Designing a minibinder against Cas2

The target is the bacterial CRISPR-associated endoribonuclease Cas2: MTSEQKWNLVSYDVREPKRLRRVAKLLEGYGERVQYSLFRVRATAERLEKLRWELSELMAAEDDLLVIPLCDRCAAKVDDHSRGDRSDWSEPPASFEIL

The starting design is a minibinder of 93 residues: SPIEVVRDILMGGVKDDPTLARYIEQLMPILEQADEMLKRNPGMSNEEALRILEQKTKEFADRNRVNPVDTRAIRMYMLRGLLLLLFMLGRPQ

Predicted structure:
Amino acid sequence: MTSEQKWNLVSYDVREPKRLRRVAKLLEGYGERVQYSLFRVRATAERLEKLRWELSELMAAEDDLLVIPLCDRCAAKVDDHSRGDRSDWSEPPASFEIL
Amino acid sequence: SPIEVVRDILMGGVKDDPTLARYIEQLMPILEQADEMLKRNPGMSNEEALRILEQKTKEFADRNRVNPVDTRAIRMYMLRGLLLLLFMLGRPQ
């Protein structure tokens, strides 16, 4: 059993606008938006499985979910190579456009 | 470099699926071309870059007769790779 927290990239493609808003709102409770339909979430394995379960309750069979776990080195490399503020990925852009 | 970080992340994500790993490795030049295109064309919109990526990914899937499940997976990985690249290049969402 481990309580180690790890960064994850969580992305979704939701076909229906009301579900899309619900999915995005749920993810805002777990992490921070990186780009439209892409969030970063720092969580234990247990918390991530809870998120997966909650997402499965909101999403339909036609929707897609992709979760890519990151080791801390990979997450640090993203932060180091970012052209923006290096403040830990916590600040989303002020504006946003849905695909 | 941002493109090398994206490569490492995507390959890590598919490491347990040899078929997808091979496809993503073969698709990496398309992301490298996107990186070059964005650098040469600062005025190019994110939407146009995404559209071009999706088109090239679809052409790859058609050419290689990739089954529908794997096609859906490679589209998702390639889209997310580009979204991460756009973020690392400082482009607005």
């Amino acid at each position: 059993m481990t309580s180690e927290q790890k960064w994850n990239l969580v992305s979704y493609d939701v076909r229906e606008p009301k579900r899309l808003r619900r999915v995005a709102k749920l993810l805002e409770g777990y992490g921070e938006r990186v780009q439209y339909s892409l969030f970063r979430v720092r969580a234990t394995a247990e918390r991530l499985e809870k998120l997966r379960w909650e997402l499965s309750e909101l999403m339909a069979a036609e929707d897609d979910l992709l979760v890519i776990p990151l080791c801390d080195r990979c997450a640090a490399k993203v932060d180091d190579h970012s052209r923006g503020d290096r403040s830990d990925w916590s600040e989303p852009p002020a504006s946003f456009e849905i695909l | 470099s941002p493109i090398e970080v994206v490569r490492d992340i995507l390959m890590g994500g598919v490491k347990d699926d040899p078929t997808l790993a091979r496809y993503i490795e073969q698709l990496m030049p398309i992301l490298e071309q996107a990186d070059e295109m964005l650098k040469r064309n600062p005025g190019m919109s994110n939407e146009e870059a995404l559209r071009i990526l999706e088109q090239k990914t679809k052409e790859f899937a058609d050419r290689n007769r990739v089954n529908p499940v794997d096609t859906r997976a490679i589209r998702m990985y390639m889209l997310r790779g580009l979204l991460l690249l756009l973020f690392m290049l400082g482009r607005p969402q």

The site spans strands and a neighbouring helix of Cas2. The binder's fourth helix lies across the strands, meeting nonpolar target residues such as V34, L38, L66 and I68 as well as the polar S11, Q35 and D64. Its first helix rests against target K77, V78 and H81. All structures and outcomes here are computed from models of the interface, not measured. Each trial alters the incumbent, meaning the best binder so far, and replacements carry forward only when the variant takes its place.

Q: Binder P2 rests on target H81, and binder Q93 grazes target R33, Q35 and Y36. What does P2H+Q93Y do?

A: The variant is predicted to bind much more weakly than the starting design. It has no reliable modelled placement, so contacts cannot show which replacement is responsible.

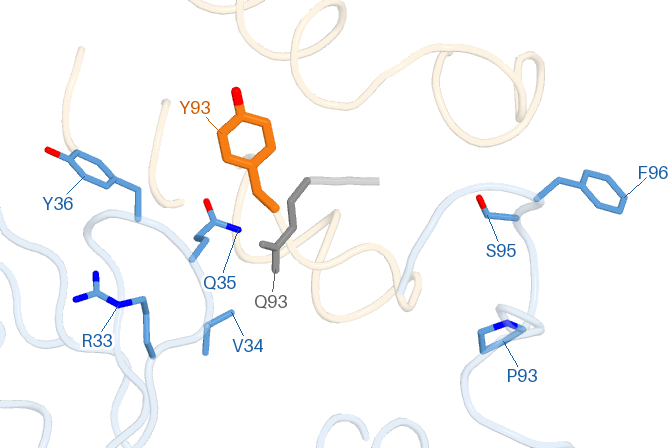
Q93Y is shown near target R33, V34, Q35 and Y36, with the old side chain gray, the new one orange and target residues blue. Throughout, dashed lines are the polar contacts of just the one model drawn; the text follows the consensus of the predictions, so the two can differ.

Q: Binder V5, in the first helix, sits against target K77, V78 and H81. How does V5Q fare?

A: Predicted binding is much weaker, and the binder's position becomes uncertain. A longer, polar glutamine probably suits this patch less well than a compact, nonpolar valine.

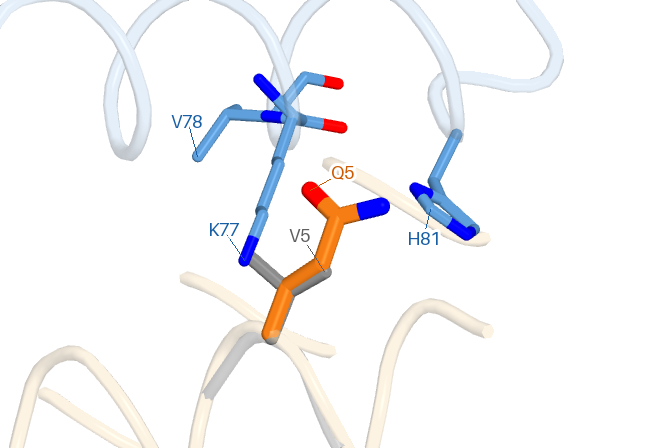
V5Q is overlaid on the earlier pose beside target K77, V78 and H81.

Q: Binder G13 just reaches target I68, while binder M88 lies on target V78 and H81 and shares a backbone hydrogen bond with target R83. What follows from G13I+M88H?

A: This pair is predicted to bind much more weakly, with no dependable pose. Isoleucine may crowd the first helix, or histidine may be too polar beside target V78, but their effects cannot be separated.

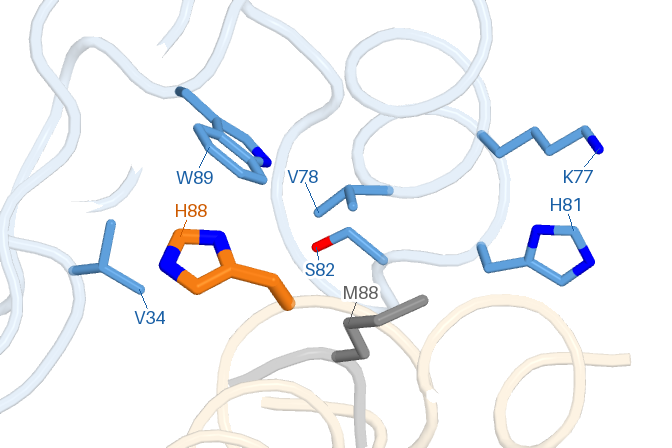
M88H is overlaid on the earlier pose among target V78, H81, S82 and W89.

Q: Binder L10, in the first helix, brushes target I68. What happens with L10F?

A: The design is predicted to bind more weakly. Its placement is unresolved, leaving no contacts to explain the loss.

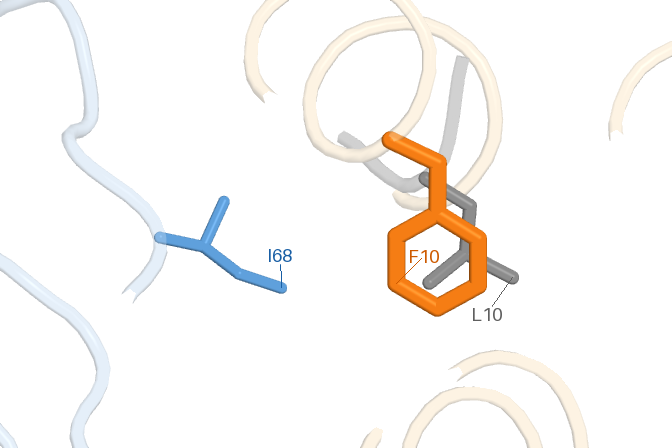
L10F appears beside target I68.

Q: Binder L10 and Q93 touch the target only lightly, whereas M88 leans on target V78 and H81. What about L10A+M88Q+Q93E?

A: Much weaker binding is predicted, and no clear pose emerges. Putting a polar amide at the methionine's contact is one possible cause, though either accompanying replacement could contribute.

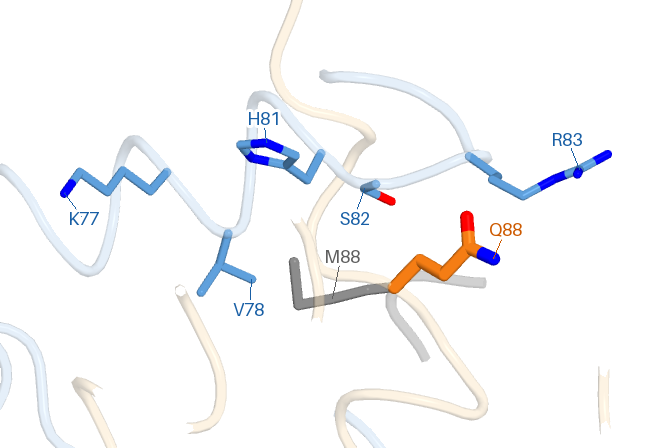
M88Q is overlaid on the earlier pose near target V78, H81 and R83.

Q: In the fourth helix, binder L83 meets target Q35 and L38, and binder L84 skims target L9, L38 and V78. How does L83V+L84M compare?

A: It is predicted to bind much more weakly. There is no trustworthy pose to inspect. Both positions stay nonpolar, so shape may matter, as may valine's lower tendency to form helices.

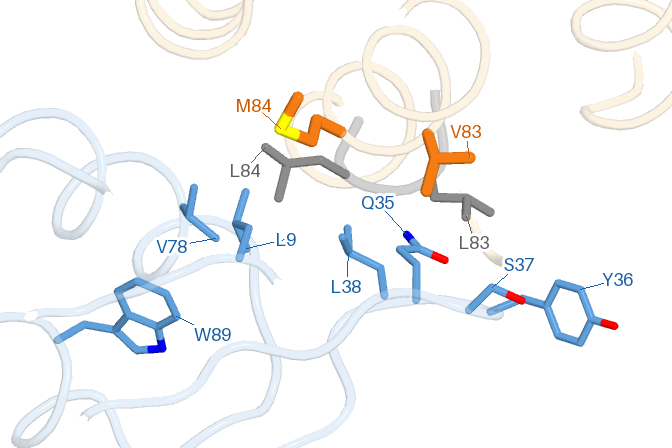
L83V+L84M is shown with target L9, Q35, L38 and V78.

Q: Binder L83 still lies against target Q35 and L38. What does L83Q do?

A: The variant is predicted to bind much more tightly and becomes the incumbent. Glutamine keeps the contact with target Q35 and adds a hydrogen bond to the backbone of target Y36, suggesting that this spot welcomes a polar group. Elsewhere, binder M76 gains target Y12 and binder R80 gains target L38, while the first helix loses some contact with target V78 and H81.

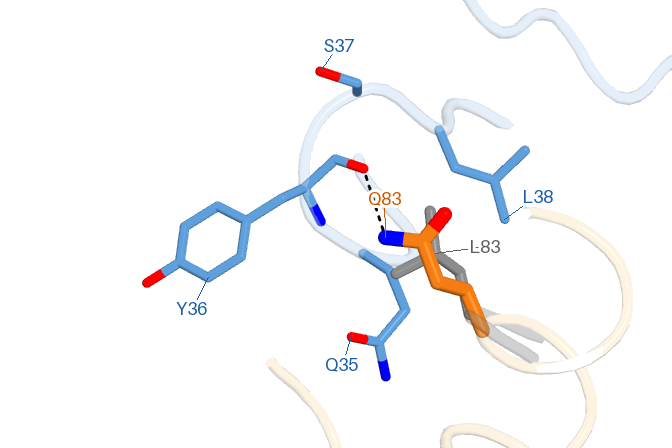
L83Q is shown beside target Q35, Y36, S37 and L38.

Q: Binder D8 now grazes target C74, binder M76 lies on target Y12, D64 and L66, and binder Q83 engages target Q35 and Y36. What comes of D8F+M76F+Q83S?

A: Binding is predicted to be much weaker, without a settled pose. A rigid ring may fit poorly where the flexible methionine lies, but this trial isolates none of the replacements.

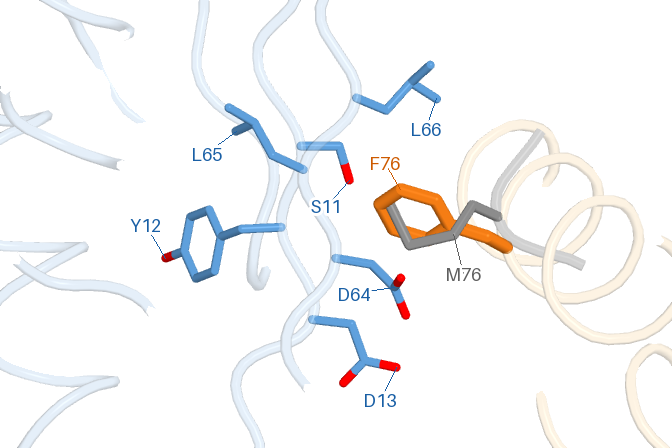
M76F appears among target S11, Y12, D64 and L66.

Q: Binder Q33 has no lasting target contact, binder Q83 bonds to the backbone of target Y36, and binder L86 brushes target Q35. How does Q33E+Q83L+L86M fare?

A: The combination is predicted to bind much more weakly. The restored L83 only skims target Q35 and Y36, and binder E33 and M86 make no steady contact. Undoing the earlier glutamine replacement is the likeliest cause, although the others may play a part.

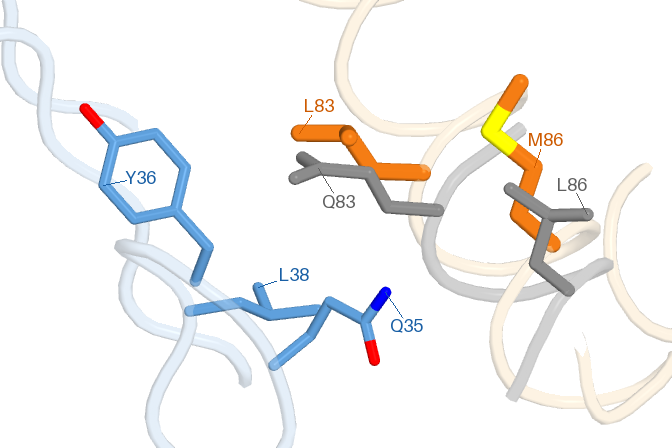
Q83L+L86M is shown near target Q35, Y36 and L38.

Q: Binder Y77, in the fourth helix, covers target L66 and I68. What is the effect of Y77W?

A: Predicted binding is much weaker. Tryptophan touches the same target residues, but binder R75 loses its salt bridge to target D13, and binder M76 and R80 lose target Y12 and L38, respectively. Despite some new contacts nearby, the larger ring seems to disturb how the helix sits.

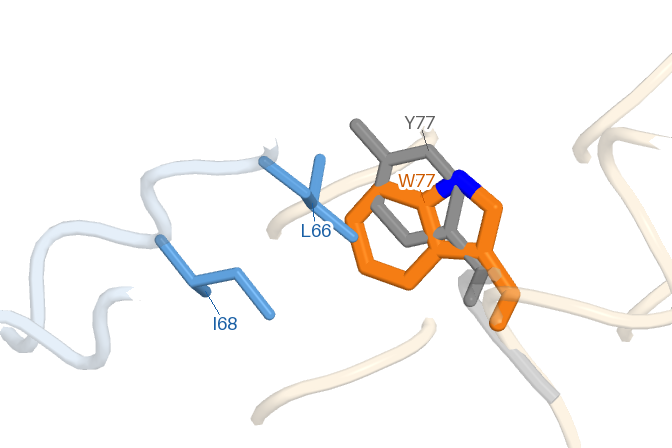
Y77W is shown against target L66 and I68.

Q: Binder F87 nestles among target V34, Q35, V78, S82, S87 and W89. What happens with F87Y?

A: This design is predicted to bind more tightly, and Y87 joins Q83 in the incumbent. The ring keeps nearly all its neighbours and gains a hydrogen bond to target W89. The added hydroxyl probably helps by supplying a polar partner while preserving aromatic packing.

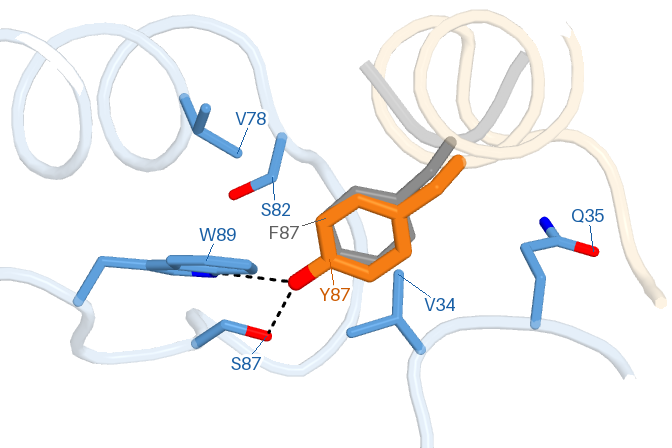
F87Y appears among target V34, Q35, V78, S82 and W89.

Q: Binder R72 forms a salt bridge with target D64 and bonds to the backbone of target E62, close to the like-charged target R15. Binder M76 contacts target Y12, D64 and L66. What does R72V+M76Q do?

A: The pair is predicted to bind much more weakly. Valine scarcely reaches target D64, and glutamine only grazes target S11, D64 and L66. Losing the charge pair and the packing together likely outweighs any relief from repulsion.

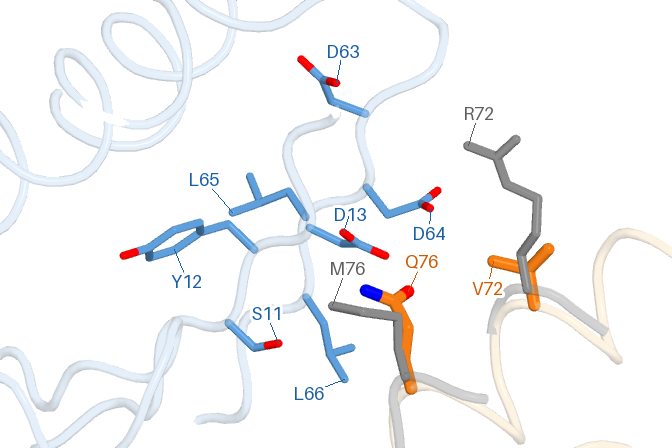
R72V+M76Q is shown with target S11, Y12, D64 and L66.

Q: Binder M88 rests on target V78 and H81. How does M88K compare?

A: Weaker binding is predicted. Lysine trades that packing for a hydrogen bond to the backbone of target K77, and binder Y87 loses its bond to target W89. This suggests a preference for a nonpolar side chain at 88, consistent with the earlier histidine and glutamine variants.

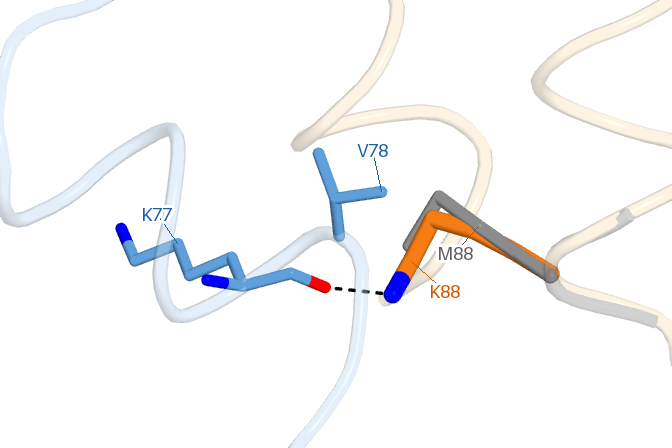
M88K is shown by target K77 and V78, with the old binder overlaid on the new pose.

Q: Binder Y87 touches target V34, Q35, V78 and S82, and both contacts and hydrogen-bonds to target W89. What follows from Y87V?

A: The variant is predicted to bind more weakly. Valine retains only target V34 and Q35, apparently being too short to span the pocket, and it has no hydroxyl to offer target W89.

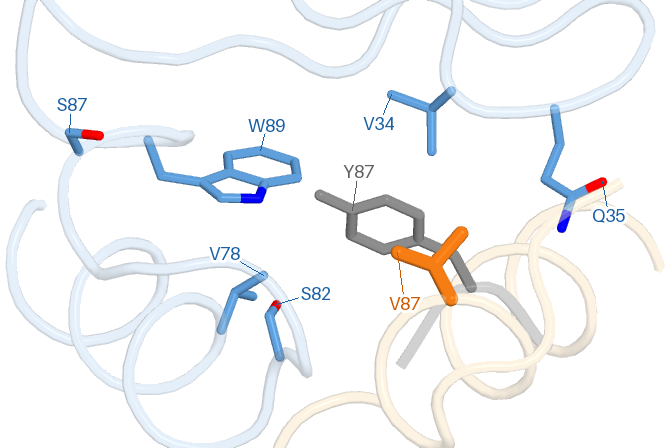
Y87V appears among target V34, Q35, V78, S82 and W89.

Q: Binder Q83 contacts target Q35 and bonds to the backbone of target Y36. Binder R91, in the terminal loop, makes a backbone hydrogen bond to target Q35. What about Q83S+R91W?

A: Tighter binding is predicted, so both replacements enter the incumbent. Serine stays against target Q35 without the bond to Y36, and tryptophan finds no steady partner, so local contacts do not explain the gain. A shift in seating may contribute, since binder V5 regains target V78 and H81. The bond from position 83 appears dispensable here.

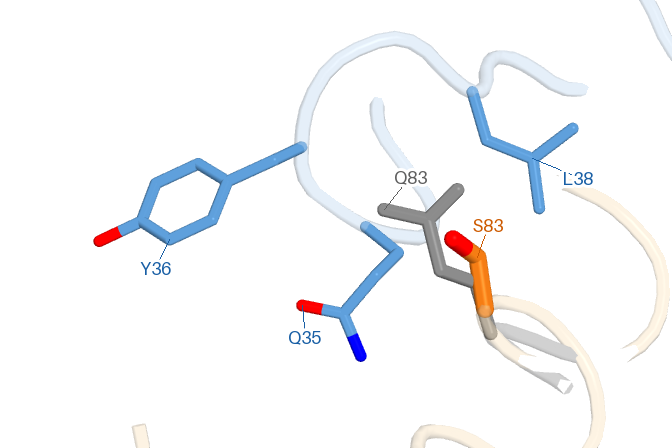
Q83S is shown beside target Q35, Y36 and L38.

Q: Binder S83 lies against target Q35, and binder L89 just reaches target R83. What is the effect of S83E+L89E?

A: The design is predicted to bind more weakly. Binder E83 keeps target Q35 and binder E89 makes a backbone hydrogen bond to target R83, but the salt bridge from binder D8 to target K77 disappears. Neither glutamate gains a salt bridge, so partly burying unpaired charge may be the cost.

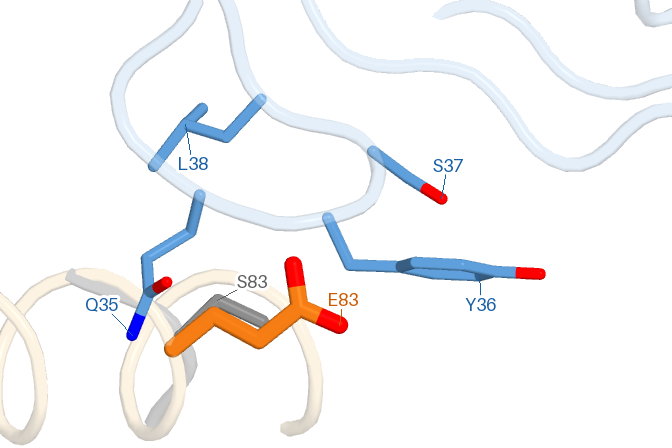
S83E is shown near target Q35, Y36, S37 and L38.

Q: Binder V14 has no lasting target contact, binder R80 touches target S11 and bonds to the backbone of target Y12, and binder M88 meets target V78, H81 and R83. How does V14A+R80M+M88F fare?

A: It is predicted to bind more tightly and becomes the incumbent. Binder M80 spreads over target L9, S11, L38, L66 and I68, binder F88 keeps the methionine's partners, and A14 stays clear of the target. Methionine plausibly suits this largely nonpolar strand surface better than arginine, though no single replacement can take the credit.

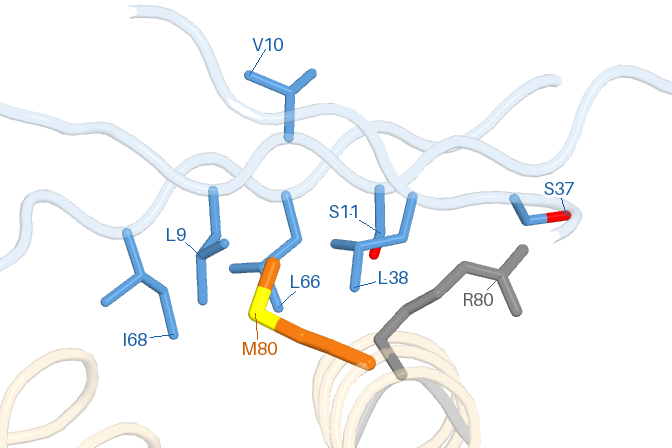
R80M appears over target L9, S11, L38, L66 and I68.

The best design overall carries V14A+R80M+L83S+F87Y+M88F+R91W and is predicted to bind much more tightly than the start, with a confidently modelled interface: SPIEVVRDILMGGAKDDPTLARYIEQLMPILEQADEMLKRNPGMSNEEALRILEQKTKEFADRNRVNPVDTRAIRMYMLMGLSLLLYFLGWPQ

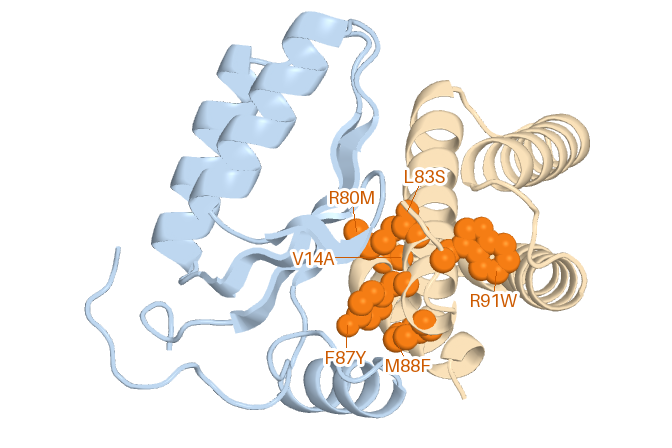
The whole final complex is shown with the target pale blue, the binder pale orange and side chains that differ from the start as orange spheres.

The predictions favor a binder whose fourth helix lays a well-fitted nonpolar face across the Cas2 strands. Binder M76, Y77, M80 and L84 together cover target L9, L38, L66 and I68. At one end of this face, binder R72 and R75 pair with the acidic patch of target D64 and D13. At the other, tyrosine is favored at 87, where it fills the pocket and hydrogen-bonds to target W89, and methionine or phenylalanine at 88 covers target V78 and H81. Position 83 appears to suit an uncharged polar residue, with direct evidence for glutamine and support for serine only in combination. On the first helix, a compact nonpolar V5 sits against the target helix, beside the salt bridge from binder D8 to target K77.

The same predictions disfavor glutamine at binder position 5, phenylalanine at 10, tryptophan at 77, valine at 87 and lysine at 88. They also argue against giving up the R72 salt bridge and M76 packing together, and against placing glutamates at both 83 and 89.